User: What is the target, and where does this nanobody sit on it?

Target: MCVALPGKIVELNGNLATVDFNGNKVVADSGLVNVAIGDNVLVHAGCIIQKMDDKLANEMNELFNEIEGLSI

Starting nanobody: QVQLQESGGGSVQPGGSLTLSCAASGYTENIFLMGWFRQAPGKENEGVAAIFMLDGATTYADSVKGRFTISRDNAKDTVYLRMNSLKPEDTAIYYCASFQLDFERQRLLRYWGQGTQVTVSS

The two are predicted to dock like this:
């Protein structure tokens, strides 16, 4: 699945962020958006493009759980 | 605001085919998912198929796998549901849905079409 999921920043190193998607960690470019460890982010094409508050991140996760039911 | 226009519903005999379409219009930026849900009389709403708008990944309910195909026209913000080998149990009102991210207000916006009836009977 290409990423529209919210991820959480768990590590920063210069302009590179490690983003955790429910245990799956990927490195994304953080140069476009000021981020901190613990932020919810949307990643597109290897770049962090947007921050999200906890409410929006939760709403997205709830939708994806509904959609996982479709796959069954 | 997003408007969803559905079309393609109707009546067919068992084994028949229909293609539903759903065109999104208005402010369609950041729609990341579109899909089809259905509701038969006396039953709960159930998901049928969905497509991720960025990469085209698809998912299907088990009851329709191999018979239904969701697709999109990248140029038109339109999704299609091609339904083959239709069965009486597919009879329902089919609703298009779109899911949009509003980062300014930090909201997930859900939009629904008016529904289109699909009837499969001899």
């Amino acid at each position: 699945m290409c990423v529209a999921l919210p991820g959480k920043i768990v590590e920063l190193n210069g302009n590179l962020a490690t983003v955790d998607f429910n245990g799956n960690k990927v490195v994304a470019d953080s140069g476009l958006v000021n981020v901190a460890i613990g932020d919810n982010v949307l990643v597109h094409a290897g770049c962090i493009i947007q921050k999200m508050d906890d409410k929006l991140a939760n709403e997205m996760n709830e939708l994806f759980n509904e959609i996982e039911g479709l796959s069954i | 605001q997003v408007q969803l226009q559905e079309s393609g519903g109707g009546s067919v005999q068992p084994g028949g085919s229909l293609t539903l379409s759903c065109a999104a219009s208005g402010y369609t930026e950041n729609i990341f998912l579109m899909g089809w849900f259905r509701q038969a009389p006396g039953k709960e709403n159930e998901g049928v198929a969905a497509i991720f708008m960025l990469d085209g990944a698809t998912t299907y309910a088990d009851s329709v796998k191999g018979r239904f195909t969701i697709s999109r026209d990248n140029a038109k913000d339109t999704v299609y549901l091609r339904m083959n080998s239709l069965k009486p149990e597919d009879t329902a009102i089919y609703y298009c849905a779109s899911f949009q991210l509003d980062f300014e207000r930090q909201r997930l916006l859900r939009y629904w079409g008016q529904g289109t009836q699909v009837t499969v009977s001899s």

Model: The target is HypC, a hydrogenase assembly chaperone from Clostridia. The site spans its N-terminus, strand residues including H44 and Q50, and a helical stretch bearing M60, L63 and F64. Structures and binding outcomes here all come from computation, not measurement. Numbering is sequential along each chain, with no antibody scheme.

User: Mutations are all in the nanobody, each step building on the best design so far, the reference. What about Q to F at position 106?

Model: Q106 rests on target M52 and D53, hydrogen-bonding to the D53 backbone. The mutant ranks worse, with no reliable pose. Phenylalanine's side chain cannot hydrogen-bond, which may explain it.

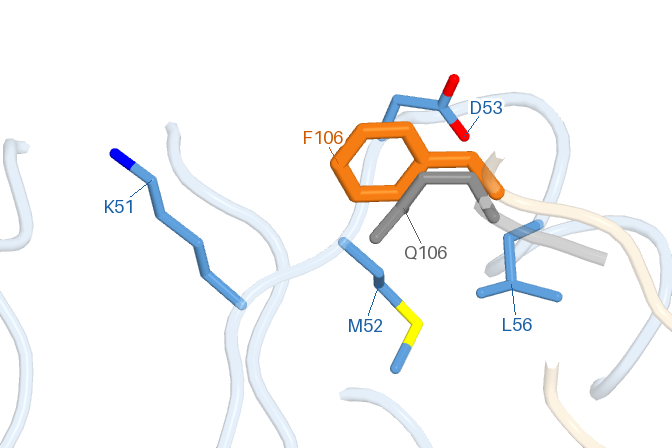
Q to F at position 106 near target M52 and D53, with the old side chain gray, the new orange and target residues blue. Only one of the repeated predictions is pictured each time, with dashes for its possible hydrogen bonds; the text follows the consensus of the predictions, so the two can differ.

User: D to F at position 55, L to G at 101 and R to K at 110?

Model: D55 bonds to the target's C2 backbone, L101 touches its M60, and R110 forms a salt bridge with its E66. The predicted effect is negative. The binding mode becomes uncertain, and no single mutation can be blamed.

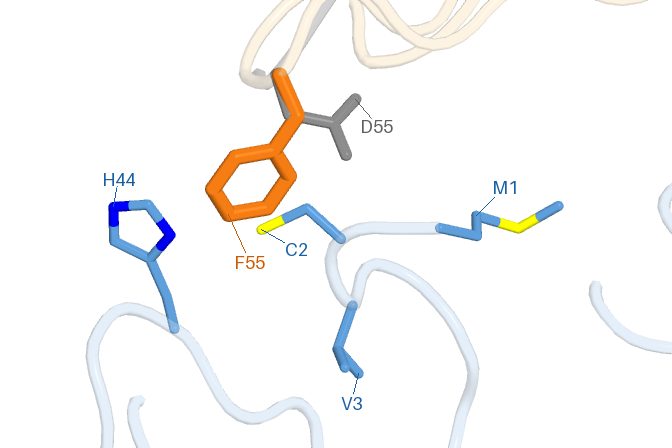
D to F at position 55, overlaid on the earlier pose near target C2.

User: L to I at position 101, F to L at 103 and L to F at 108?

Model: L101 meets target M60, F103 covers Q50, M52 and L56, and L108 lies against E59 and L63. This is a far poorer predicted binder, without a dependable pose. All three stay hydrophobic, so shape may matter.

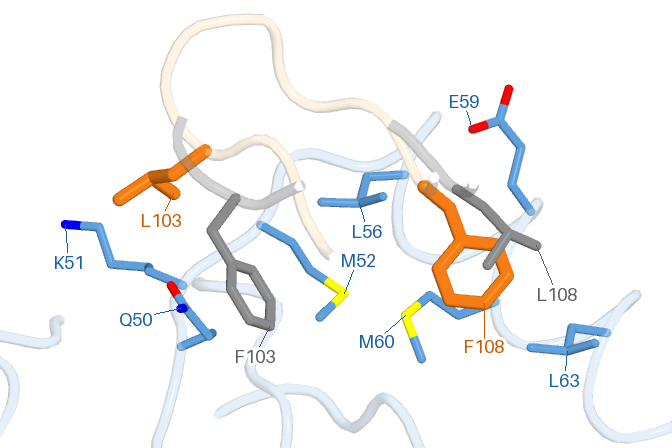
L to F at position 108 and F to L at 103, near target M52, L56 and E59.

User: L to V at position 108 alone?

Model: Besides its packing, L108 bonds through its backbone to target E59. The mutation is predicted to be neutral, and leucine stays. Valine keeps that bond and trades target L63 for M60, so a smaller aliphatic residue apparently suffices.

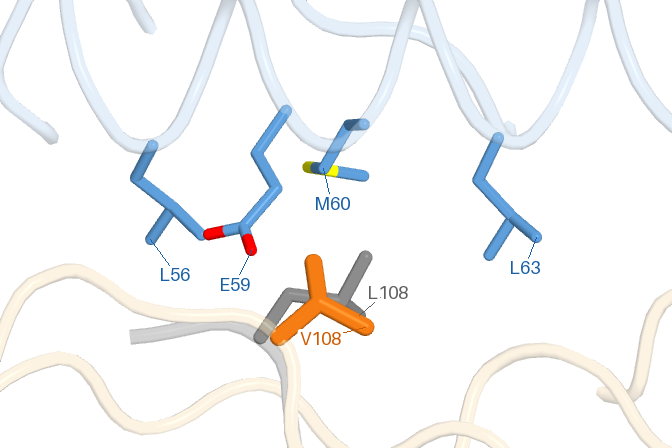
L to V at position 108, near target E59, M60 and L63.

User: F to Y at position 32, L to E at 54 and R to Q at 110?

Model: F32 sits on target M60, L63 and F64, L54 touches H44, and R110 pairs with E66. The trio is expected to enhance affinity and becomes the reference. In a shifted pose, Y32 bonds to the target's A4 backbone, E54 grazes H44, and Q110 has no lasting contact. The added hydroxyl may help, though this step cannot apportion credit.

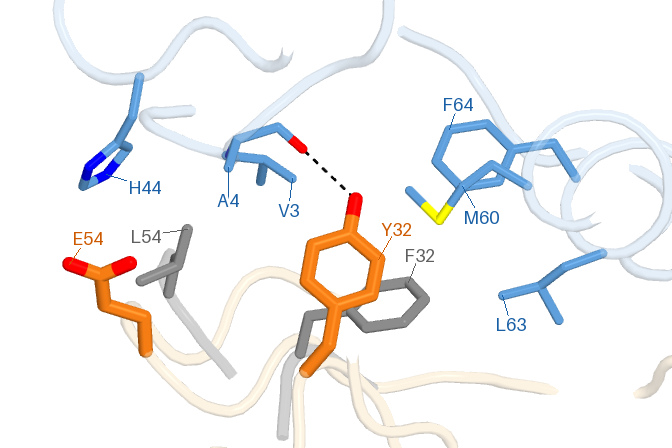
F to Y at position 32 and L to E at 54, near target A4, H44 and F64.

User: F to W at position 99?

Model: F99 leans on target L63. The ranking is essentially unchanged, so phenylalanine remains. Tryptophan also meets L63, while the pose shifts and gains elsewhere seem to offset losses.

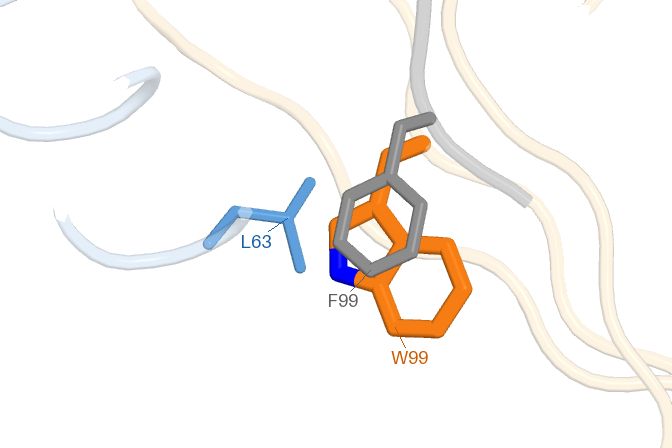
F to W at position 99, beside target L63.

User: L to P at position 33, R to P at 107 and L to Y at 108?

Model: L33 touches target I67, R107 brushes L56 and E59, and L108 lies along E59, M60 and L63. The set is predicted to be strongly deleterious, leaving no trustworthy pose. Prolines might distort the loops, or tyrosine might crowd the helix.

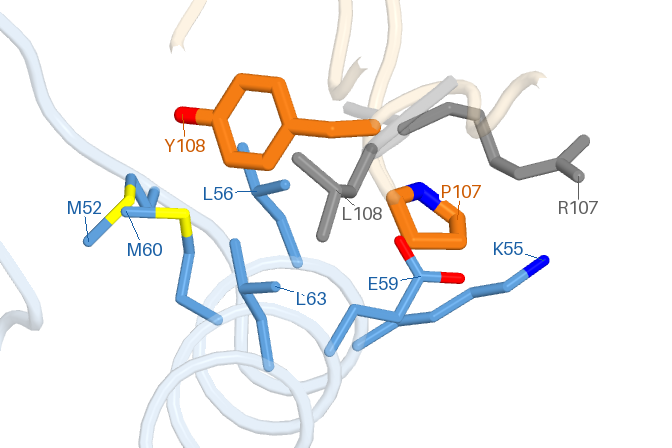
L to Y at position 108 and R to P at 107, overlaid on the earlier pose near target L56 and E59.

User: F to I at position 99?

Model: Here F99 still contacts only target L63. The mutant ranks worse. Isoleucine keeps that contact, but other nanobody residues lose target I67 and L70. Since tryptophan is tolerated, an aromatic ring may support the surrounding interface.

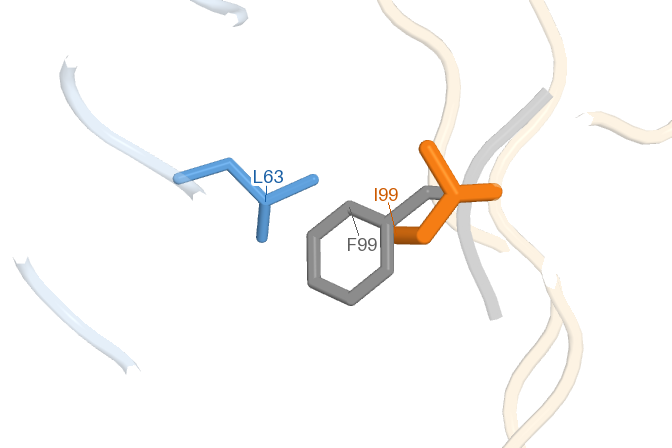
F to I at position 99, beside target L63.

User: L to W at position 33?

Model: L33 rests against target I67. The mutation is expected to reduce affinity. Tryptophan reaches target V3, A4, M60 and F64, but neighboring Y32 loses its hold on the last three. The bulky ring seems to displace a useful partner.

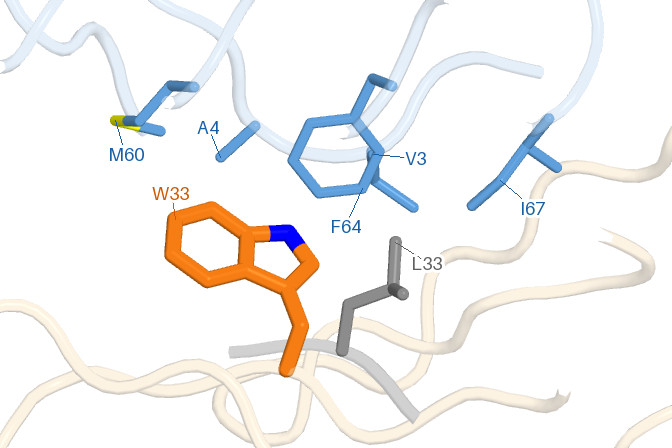
L to W at position 33, near target A4, F64 and I67.

User: F to R at position 103?

Model: F103 covers target L42, Q50, M52 and L56. The predicted effect is positive, making this the reference. R103 lies along target I49 and Q50, bonding to Q50 through both backbone and side chain. This strand probably suits a long residue combining packing with polar bonds.

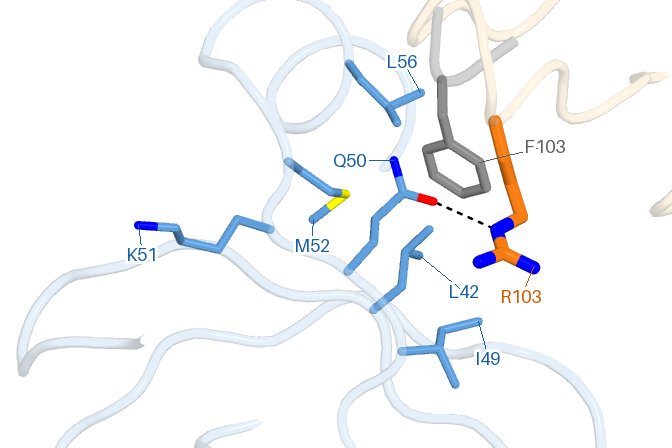
F to R at position 103, near target I49, Q50 and M52.

User: T to G at position 59, R to H at 103 and L to E at 108?

Model: T59 bonds to the target's L70 backbone, R103 holds Q50, and L108 lines the helix. The combination ranks far worse, with no settled pose. Lost bonds could contribute, as could placing an acid near target E59.

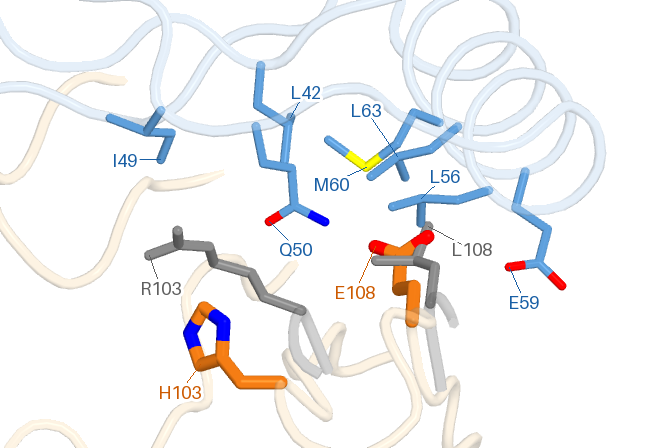
L to E at position 108 and R to H at 103, overlaid on the earlier pose near target Q50 and E59.

User: T to E at position 59, R to K at 107 and L to W at 108?

Model: T59 and L108 sit as before, and R107 lies against the target's similarly charged K55. The predicted effect is strongly negative, and the pose is unresolved. Tryptophan may be too large at 108, but its effect isn't isolated.

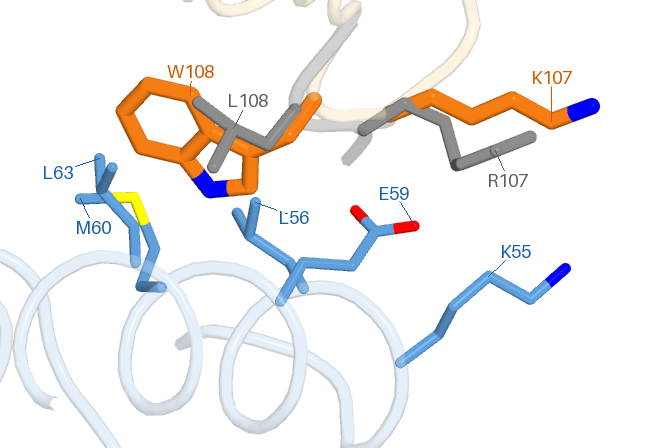
L to W at position 108 and R to K at 107, overlaid on the earlier pose near target K55 and E59.

User: D to K at position 55?

Model: In this reference, D55 only skims target M1, C2 and V3. Predicted affinity falls sharply. Lysine still skims M1 and C2, and R103 loses target I49. These contacts hardly explain the drop, though the target's positive N-terminus might repel lysine.

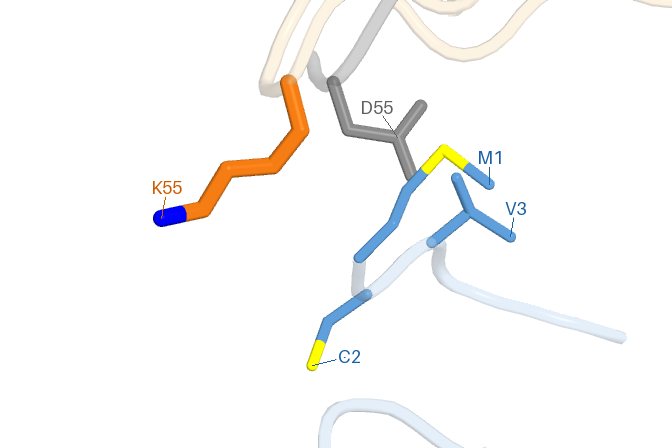
D to K at position 55, near target M1, C2 and V3.

User: Y to F at position 32, E to L at 54 and R to F at 103?

Model: Y32, E54 and R103 hydrogen-bond to target A4, H44 and Q50, respectively. Restoring the starting residues gives a far poorer predicted binder. Both phenylalanines still pack, but L54 loses steady contact and all those bonds vanish, suggesting they matter collectively.

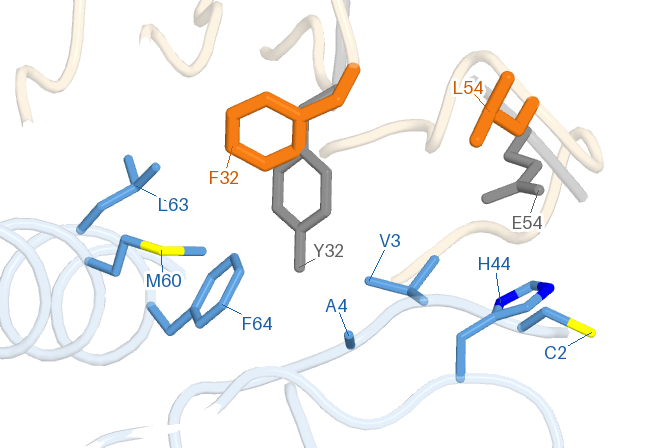
Y to F at position 32 and E to L at 54, near target A4 and H44.

User: E to S at position 54?

Model: E54 touches target V3 as well as bonding to H44. The mutation is predicted to be strongly deleterious. Serine scarcely reaches H44, and R103 loses target I49 and one bond to Q50. Glutamate's length and charge probably both help.

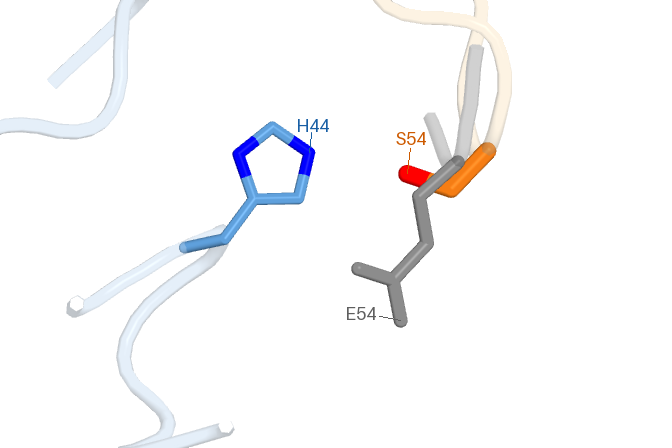
E to S at position 54 near target H44, with the old binder overlaid on the new pose.

User: A to S at position 57?

Model: A57 has no consistent target contact. The mutant ranks better and becomes the reference. Serine just brushes target M1, while nanobody D62 gains a backbone bond to target E68 despite their like charges. The contacts offer no clear explanation.

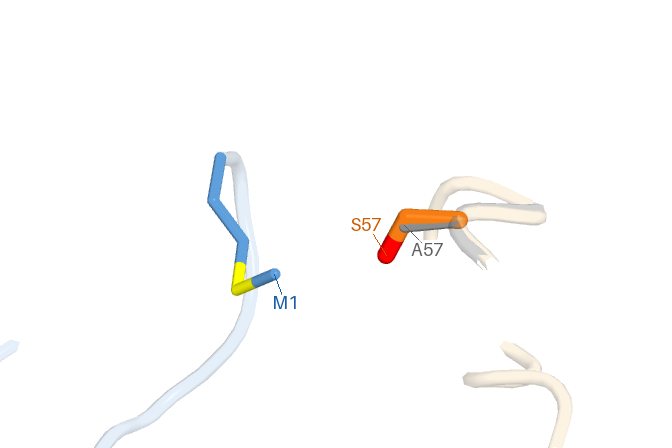
A to S at position 57, near target M1.

User: Y to W at position 32?

Model: Y32 bonds to the target's A4 backbone and nestles against M60, L63 and F64. This mutation is expected to reduce affinity greatly. Tryptophan keeps the bond but trades F64 for L5, while nanobody F52 loses target V3 and L70, and D55 loses its C2 bond. The larger ring likely unsettles its neighbors.

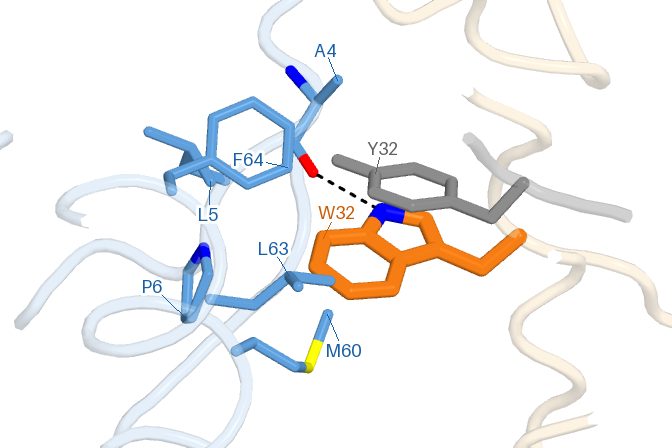
Y to W at position 32, near target A4, L5 and F64.

User: Y to H at position 32, F to Y at 52 and R to G at 103?

Model: Y32 spans target A4 and the helix, F52 touches M1, V3, F64 and L70, and R103 grips Q50. The design ranks far worse and has no credible pose. Three well-connected residues change together, so the cause stays open.

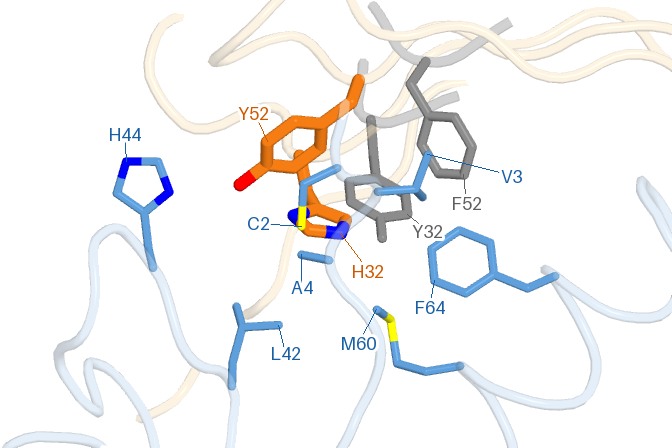
Y to H at position 32 and F to Y at 52, near target V3, A4 and F64.

User: Which design is best overall?

Model: The one carrying Y32, E54, S57, R103 and Q110. It ranks far better than the start, with a confidently predicted interface.

Its sequence: QVQLQESGGGSVQPGGSLTLSCAASGYTENIYLMGWFRQAPGKENEGVAAIFMEDGSTTYADSVKGRFTISRDNAKDTVYLRMNSLKPEDTAIYYCASFQLDRERQRLLQYWGQGTQVTVSS

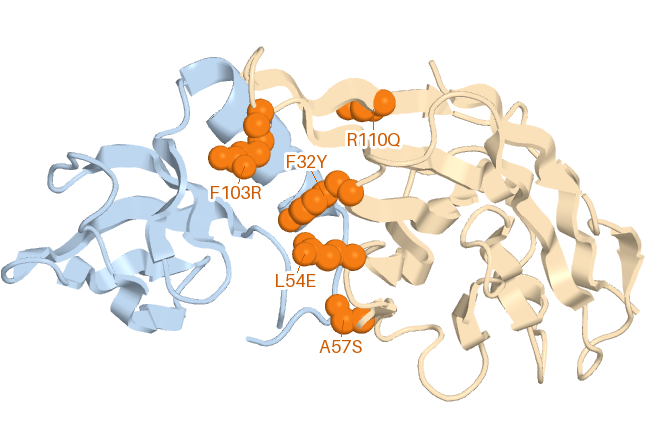
The final complex, target pale blue and nanobody pale orange, with side chains differing from the start as orange spheres.

User: What does this target want from a binder?

Model: The predictions favor hydrophobic packing on target M60, L63 and F64, ringed by hydrogen bonds. On the nanobody, that means tyrosine at 32 reaching target A4, an aromatic at 99, and modest aliphatic residues at 33 and 108. F52 also packs widely, though it is never varied alone.

Around that core, they favor E54 for target H44, D55 near the N-terminus, R103 for Q50, and Q106 for the D53 backbone. Serine is preferred at 57, for unclear reasons.

They disfavor tryptophan at 32 or 33, serine at 54, lysine at 55, isoleucine at 99 and phenylalanine at 106. Aromatics or glutamate at 108 also look risky, but appear only alongside other mutations.